Designing a minibinder for a Nostoc winged helix-turn-helix protein

The target is a winged helix-turn-helix domain-containing protein from an unclassified Nostoc.

Target sequence: MSWSLLQQNRKEKALLLESEQKRLQLVLLELIEQNAGRITVLQLAKKAEISTQLAKQYLDEKAKELNANFEVNEEGNVLYHFS

Starting binder: MSLKIDEKEAKRSLKIVKKGFEKNPEDFPNMPPDLSPKRFEELAKRFEENLDEGVKLVKKRLEEKEKEGYSRKSFNSNAAPVLVFDALIELAKQ

Folding the sequences together gives this model.
Amino acid sequence: MSWSLLQQNRKEKALLLESEQKRLQLVLLELIEQNAGRITVLQLAKKAEISTQLAKQYLDEKAKELNANFEVNEEGNVLYHFS
Amino acid sequence: MSLKIDEKEAKRSLKIVKKGFEKNPEDFPNMPPDLSPKRFEELAKRFEENLDEGVKLVKKRLEEKEKEGYSRKSFNSNAAPVLVFDALIELAKQ
Repeated sequence: MSWSLLQQNRKEKALLLESEQKRLQLVLLELIEQNAGRITVLQLAKKAEISTQLAKQYLDEKAKELNANFEVNEEGNVLYHFS
Repeated sequence: MSLKIDEKEAKRSLKIVKKGFEKNPEDFPNMPPDLSPKRFEELAKRFEENLDEGVKLVKKRLEEKEKEGYSRKSFNSNAAPVLVFDALIELAKQ
């Protein structure tokens, strides 16, 4: 208990964010491989065990970074296509 | 090549937007937290009644999305429903 609770909490959050980003990236890469690059928000949320809100935020950021195409299929499902 | 949209494609895209709104409206980019089904229906009707203005709005929103950091490649013809939905939300602000 040498750290103040506030200092320890801030350091743990920073490490968690780095670890979480690495984990989400690995999960996304697996999904890209498994789905020929076509990913839904729900697929990521399920596989990474995160909320759909966080999954959507993550995919929106990665779509910008990786220049993903948006697609909407005949049934109205929004897809992120990473080629 | 970036998105090229005319009134025919905008009307077709609106049908797909309606299906997507029924199914998972939260998946659309820019979905506001308080958009009721009744309000959505009103916006869709206004868009369909004024397709020429709707197309202009879609093109304006595409330019604004590029300023937000999206590449033009991200919005090809398969993405037209995403931009039509975004235009409906923008129409609500007018």

Every complex here is a computed model, so all binding outcomes are predictions rather than measurements.

1. K to P at binder position 19 leaves predicted binding about the same. The lysine, in helix 1, hydrogen-bonds to the backbone of target E74, while proline makes no lasting contact. A new hydrogen bond from binder N24 to target N77 may compensate. The starting design remains the parent, meaning the best design so far.

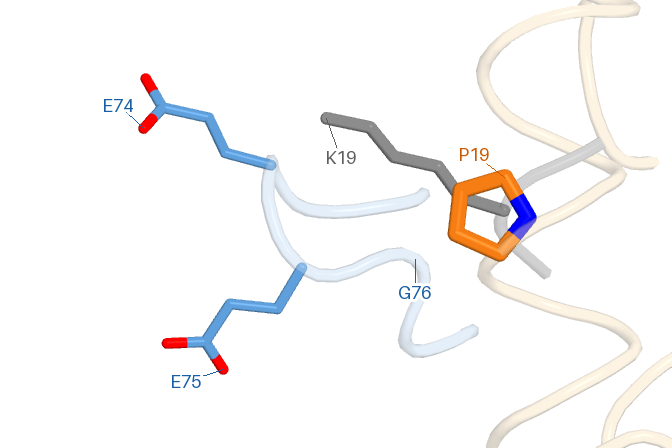
K to P at position 19, with the old side chain gray, the new one orange, and target E74, E75 and G76 blue. The close-ups each come from a single predicted structure, whose polar contacts are dashed; the text follows the consensus of the predictions, so the two can differ.

2. K to F at position 19, G to A at 69 and P to V at 81 are together predicted to destabilize the complex severely. In the parent, K19 bonds to target E74, loop residue G69 grazes target K64, and P81 in helix 4 rests against target V72. The candidate cannot be placed reliably, and no single mutation can be blamed.

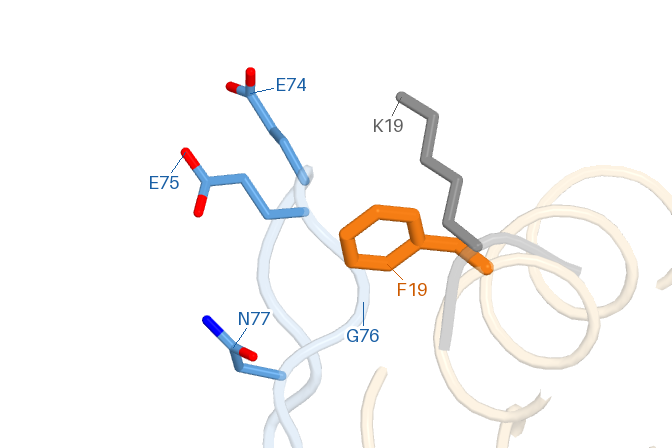
K to F at position 19, overlaid on the parent's pose, with target E74, E75, G76 and N77.

3. F to Y at position 21 makes no appreciable difference to predicted binding. Neither ring at this helix 1 site engages the target steadily, so the added hydroxyl has no evident partner there.

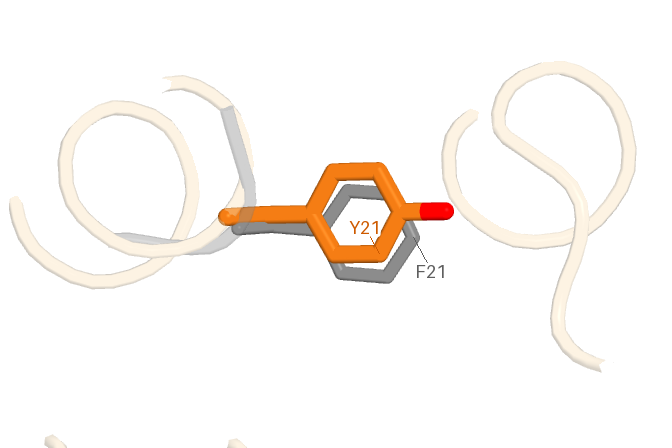
F to Y at position 21, with no target residue close enough to draw.

4. K to R at position 23 gives a comparable predicted binder. Both helix 1 side chains hydrogen-bond to target N77, but arginine replaces the salt bridge to target E75 with a bond to its backbone. This looks like an even trade, and K23 stays.

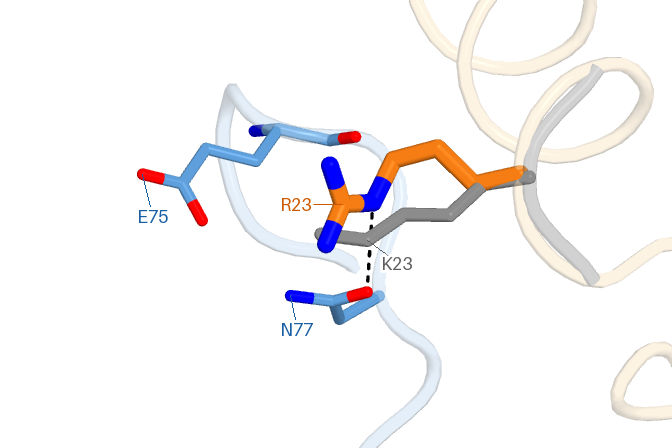
K to R at position 23, beside target E75 and N77.

5. F to M at position 28, E to V at 68 and V to M at 82 leave predicted binding level. The pose shifts, moving loop residue 28 from target V78 to V72, while M82 in helix 4 lies against target F70, E71 and V72. Residue 68 in helix 3 loses its backbone hydrogen bond to target K64, and binder Y70 loses its packing. Gains and losses seem to cancel, so the parent stands.

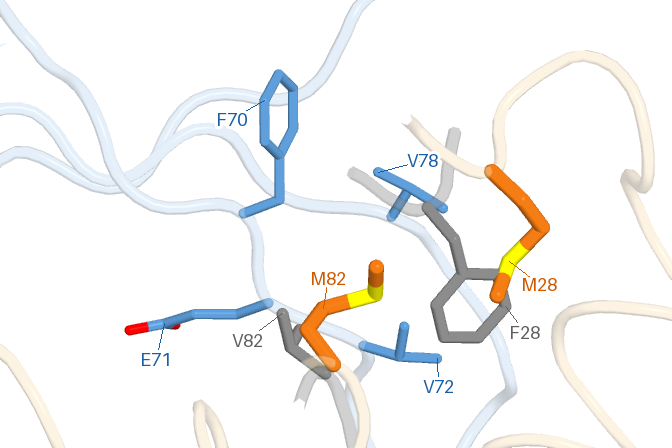
V to M at 82 and F to M at 28, with the parent overlaid on the new pose near target F70, E71, V72 and V78.

6. K to N at position 73 is neutral for predicted binding. Either loop residue only brushes target N69, which suggests that the positive charge contributes little.

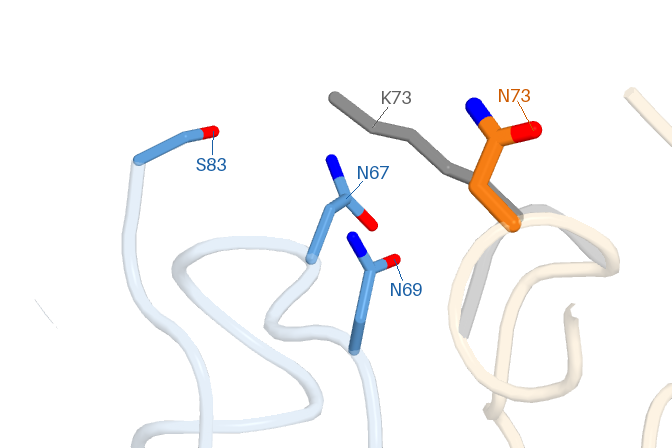
K to N at position 73, with target N67, N69 and S83.

7. With N to D at position 24, predicted binding holds steady. This loop residue swaps a faint contact with target N77 for packing against target L42. A carboxylate has little to gain from a leucine, and the mutation is not kept.

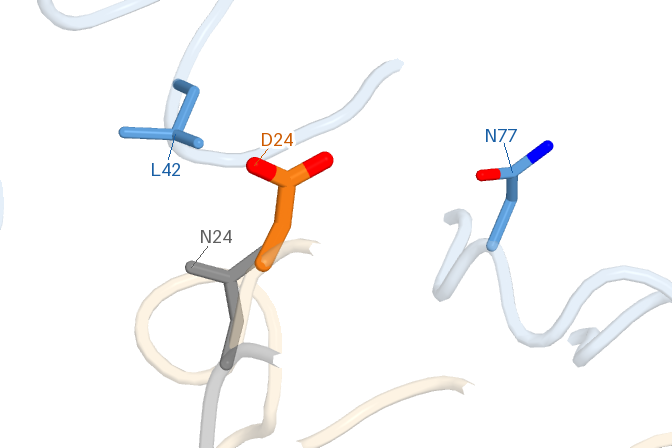
N to D at position 24, with target L42 and N77.

8. D to L at position 27 is predicted to stabilize the complex. The loop aspartate lies against target V78, whereas leucine reaches both V78 and V41. Covering these valines with a hydrocarbon probably avoids the cost of stripping water from a charge. The pose also shifts: binder I16 gains target E74 and binder V82 gains target E71, while binder E68 and Y70 let go of target K64. This candidate becomes the parent.

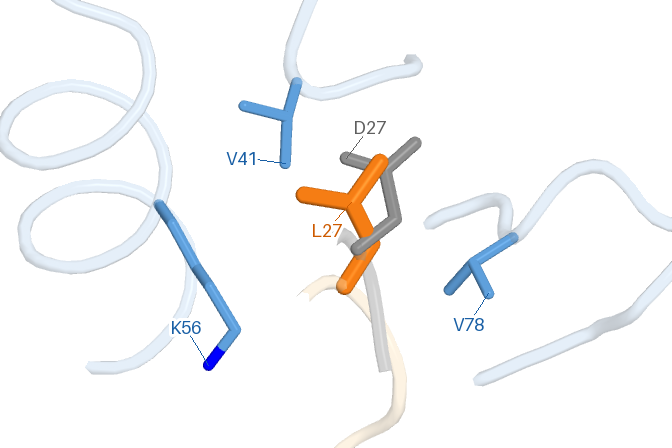
D to L at position 27, with target V41, K56 and V78.

9. G to A at position 20 yields a poorer predicted binder. The glycine in helix 1 just meets target G76, and with alanine the model finds no dependable binding arrangement. Even a methyl group may be too much at this close approach.

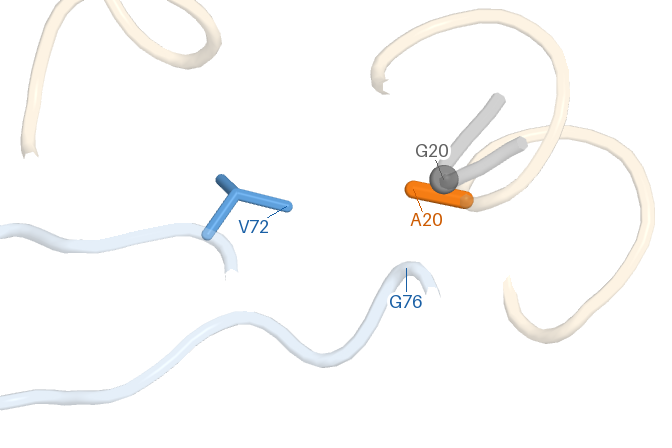
G to A at position 20, near target V72 and G76.

10. F to H at position 75, N to K at 78 and P to F at 81 are predicted to diminish binding sharply. In the parent, loop residue F75 has no steady contact, but N78 lies against target E71 and pairs backbone to backbone with target V72, which P81 also touches. The candidate's placement is too uncertain to show which mutation does the damage.

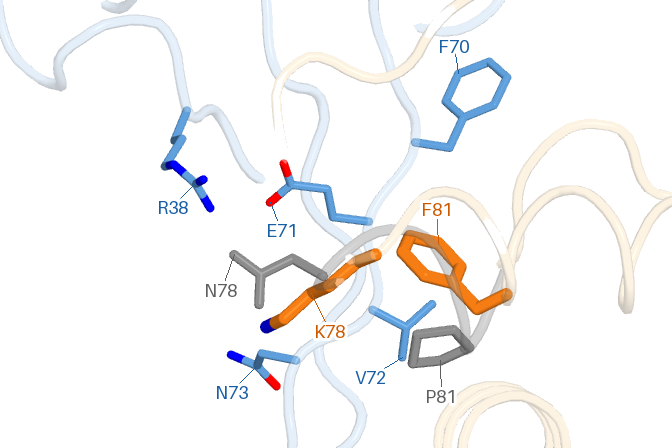
N to K at 78 and P to F at 81, with target R38, F70, E71, V72 and N73.

11. K to R at position 19, F to L at 28 and A to G at 79 have little net effect on predicted binding. Arginine preserves the bond to the backbone of target E74. Leucine only skims target V72 and V78, which phenylalanine covers, and residue 79 in helix 4 stays marginal. None is carried forward.

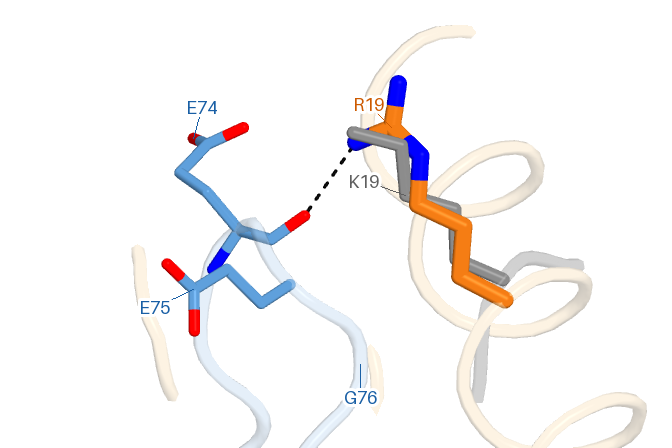
K to R at position 19, with target E74, E75 and G76.

12. I to W at position 16, K to V at 73 and A to L at 92 are predicted to boost binding. In helix 1, tryptophan keeps isoleucine's contacts with target V72 and E74 and adds N73, spreading its broad ring along the target chain. Binder residues 73, in a loop, and 92, in helix 4, make no lasting contact before or after. W16 is thus the likeliest contributor, though it is not tested alone. All three enter the parent.

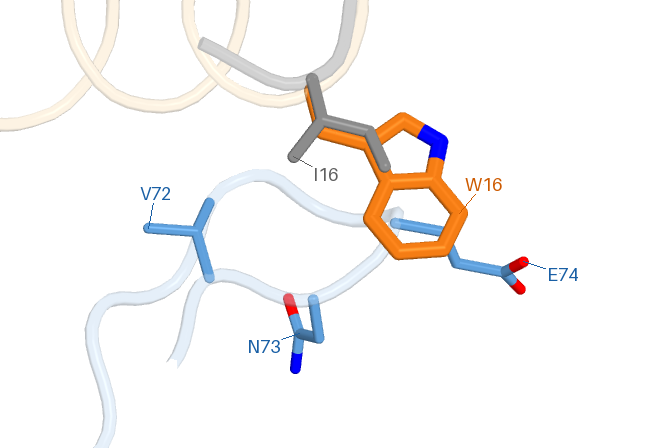
I to W at position 16, with target V72, N73 and E74.

13. P to G at position 29 produces a much poorer predicted binder. The loop proline sits against the ring of target F70, and glycine loses that contact. It may also loosen the loop that presents binder L27 and F28.

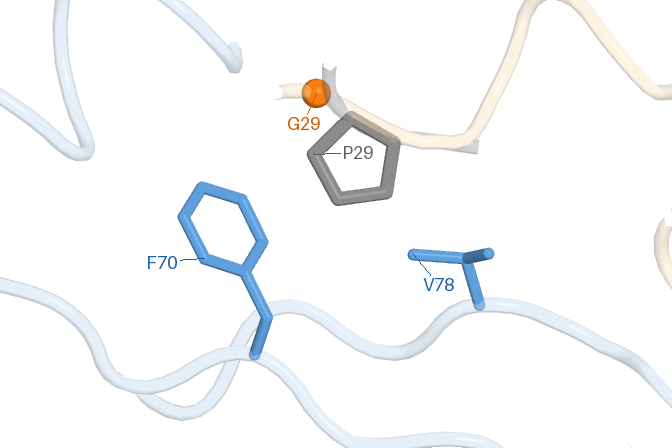
P to G at position 29, with target F70 and V78.

14. K to L at position 23, F to W at 28 and N to E at 78 are predicted to destabilize the complex greatly. Leucine forfeits lysine's hydrogen bonds to target E75 and N77, while tryptophan retains contact with target V72 and V78. Glutamate keeps the backbone pairing but brings a negative charge close to target E71. Lost bonds and repulsion are both plausible causes, and this candidate cannot separate them.

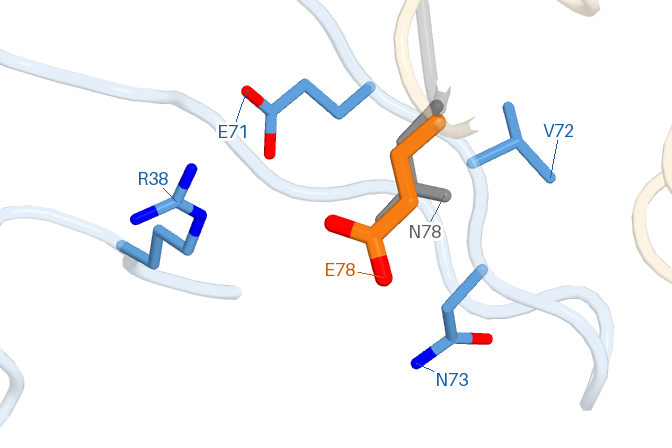
N to E at position 78, with target R38, E71, V72 and N73.

15. N to L at position 78 gives a better predicted binder. The backbone bond to target V72 survives, as does contact with E71 and N73, while packing moves from target V72 to R38. Leucine may suit the hydrocarbon stems of the arginine and glutamate without adding a charge. Binder L27 also picks up a contact with target V78 that the parent's model lacks. L78 is carried forward.

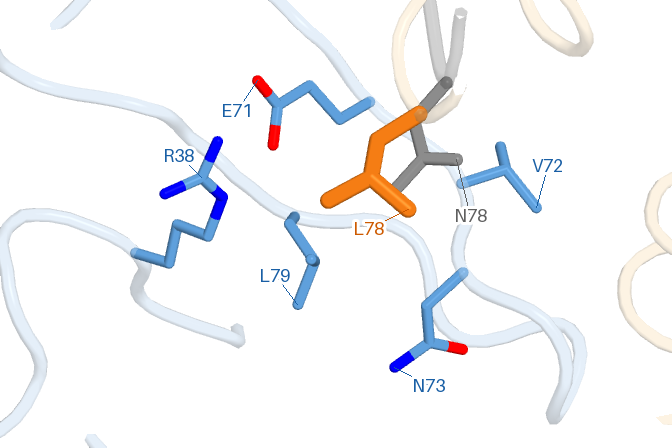
N to L at position 78, with target R38, E71, V72, N73 and L79.

16. G to A at position 20, now on the updated parent, is predicted to diminish binding. Alanine presses on target G76, which glycine only grazes, and binder L27 loses target K56 and V78. The methyl may act as a wedge, making one contact at the expense of more useful ones.

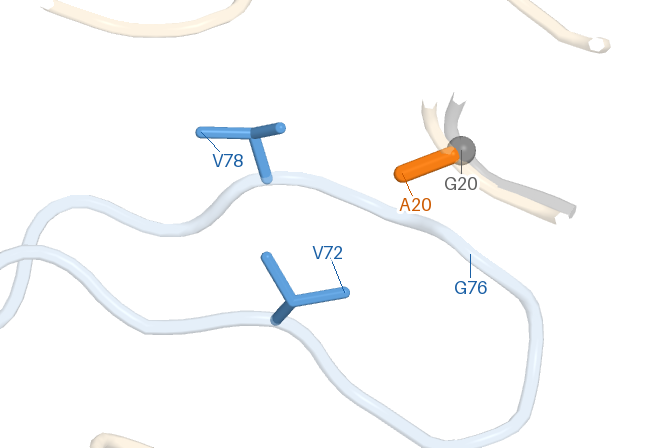
G to A at position 20, with target V72, G76 and V78.

17. S to L at position 13 makes a far poorer predicted binder. Neither residue has a steady target contact, so the contacts offer no explanation. The larger side chain might disturb how helix 1 fits within the binder.

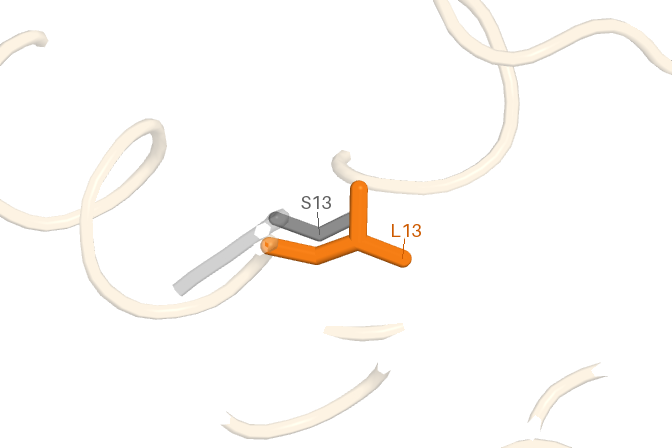
S to L at position 13, with no target residue within drawing range.

18. P to L at position 81 is predicted to destabilize the complex substantially. Leucine still meets target V72, but the pose shifts: binder L27 loses target K56 and V78, and binder L78 loses target R38. New contacts, including a backbone bond from L78 to target F70, do not make up for this. Compact proline probably lets helix 4 sit in a way that bulkier residues cannot.

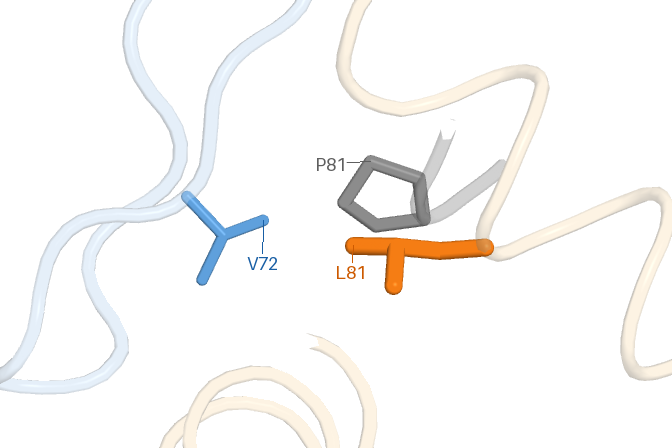
P to L at position 81, with the parent overlaid on the new pose beside target V72.

19. S to L at position 13, G to A at 20 and F to W at 21 are predicted to diminish binding steeply. Of these helix 1 sites, only G20 approaches the target in the parent, at G76, and the candidate has no trustworthy docked arrangement. L13 and A20 are each unfavorable alone, so the effect of W21 is unknown.

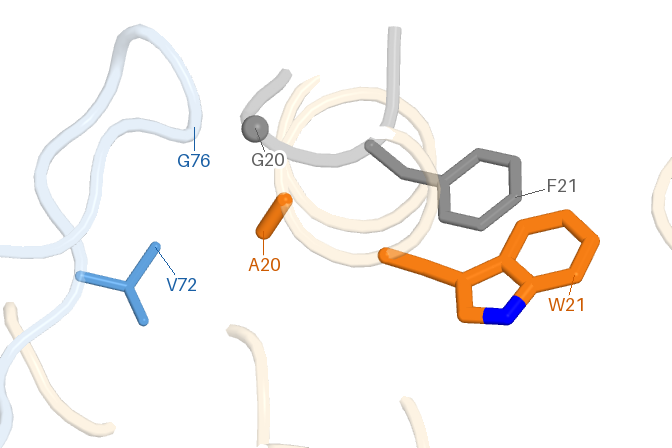
G to A at 20 and F to W at 21, with target V72 and G76.

The best design overall is candidate 15, a far better predicted binder than the start, with a confidently modeled interface. It carries W16, L27, V73, L78 and L92.

Final binder: MSLKIDEKEAKRSLKWVKKGFEKNPELFPNMPPDLSPKRFEELAKRFEENLDEGVKLVKKRLEEKEKEGYSRVSFNSLAAPVLVFDALIELLKQ

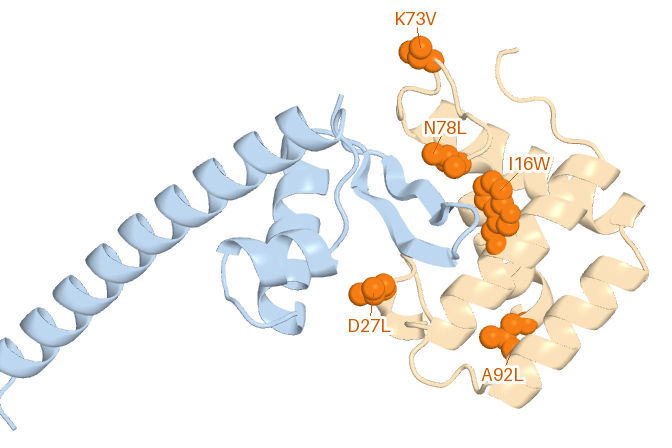
The final complex, with the target pale blue, the binder pale orange, and side chains that differ from the start as orange spheres.

The predictions favor a binder that covers the target's strands and turn from F70 to V78, combining nonpolar packing with hydrogen bonds. The clearest gains come from leucine at binder position 27, against target V41, K56 and V78, and leucine at 78, against target R38, E71 and N73, with its backbone paired to V72. A broad aromatic at 16 also appears useful, though that evidence comes from a combined mutation.

Binder F28 covers target V72 and V78, and binder V82 meets target F70 and E71; both sites accept other hydrophobic residues in combination. Proline is favored at 29, against target F70, and at 81, against target V72. Binder K19 and K23 supply hydrogen bonds around the target's acidic turn. Position 19 is fairly tolerant, and either lysine or arginine serves at 23.

The models argue against enlarging binder G20, S13 or P81, or replacing P29 with glycine. More tentatively, they disfavor removing the hydrogen-bond donor at 23 or placing an acid at 78, next to target E71.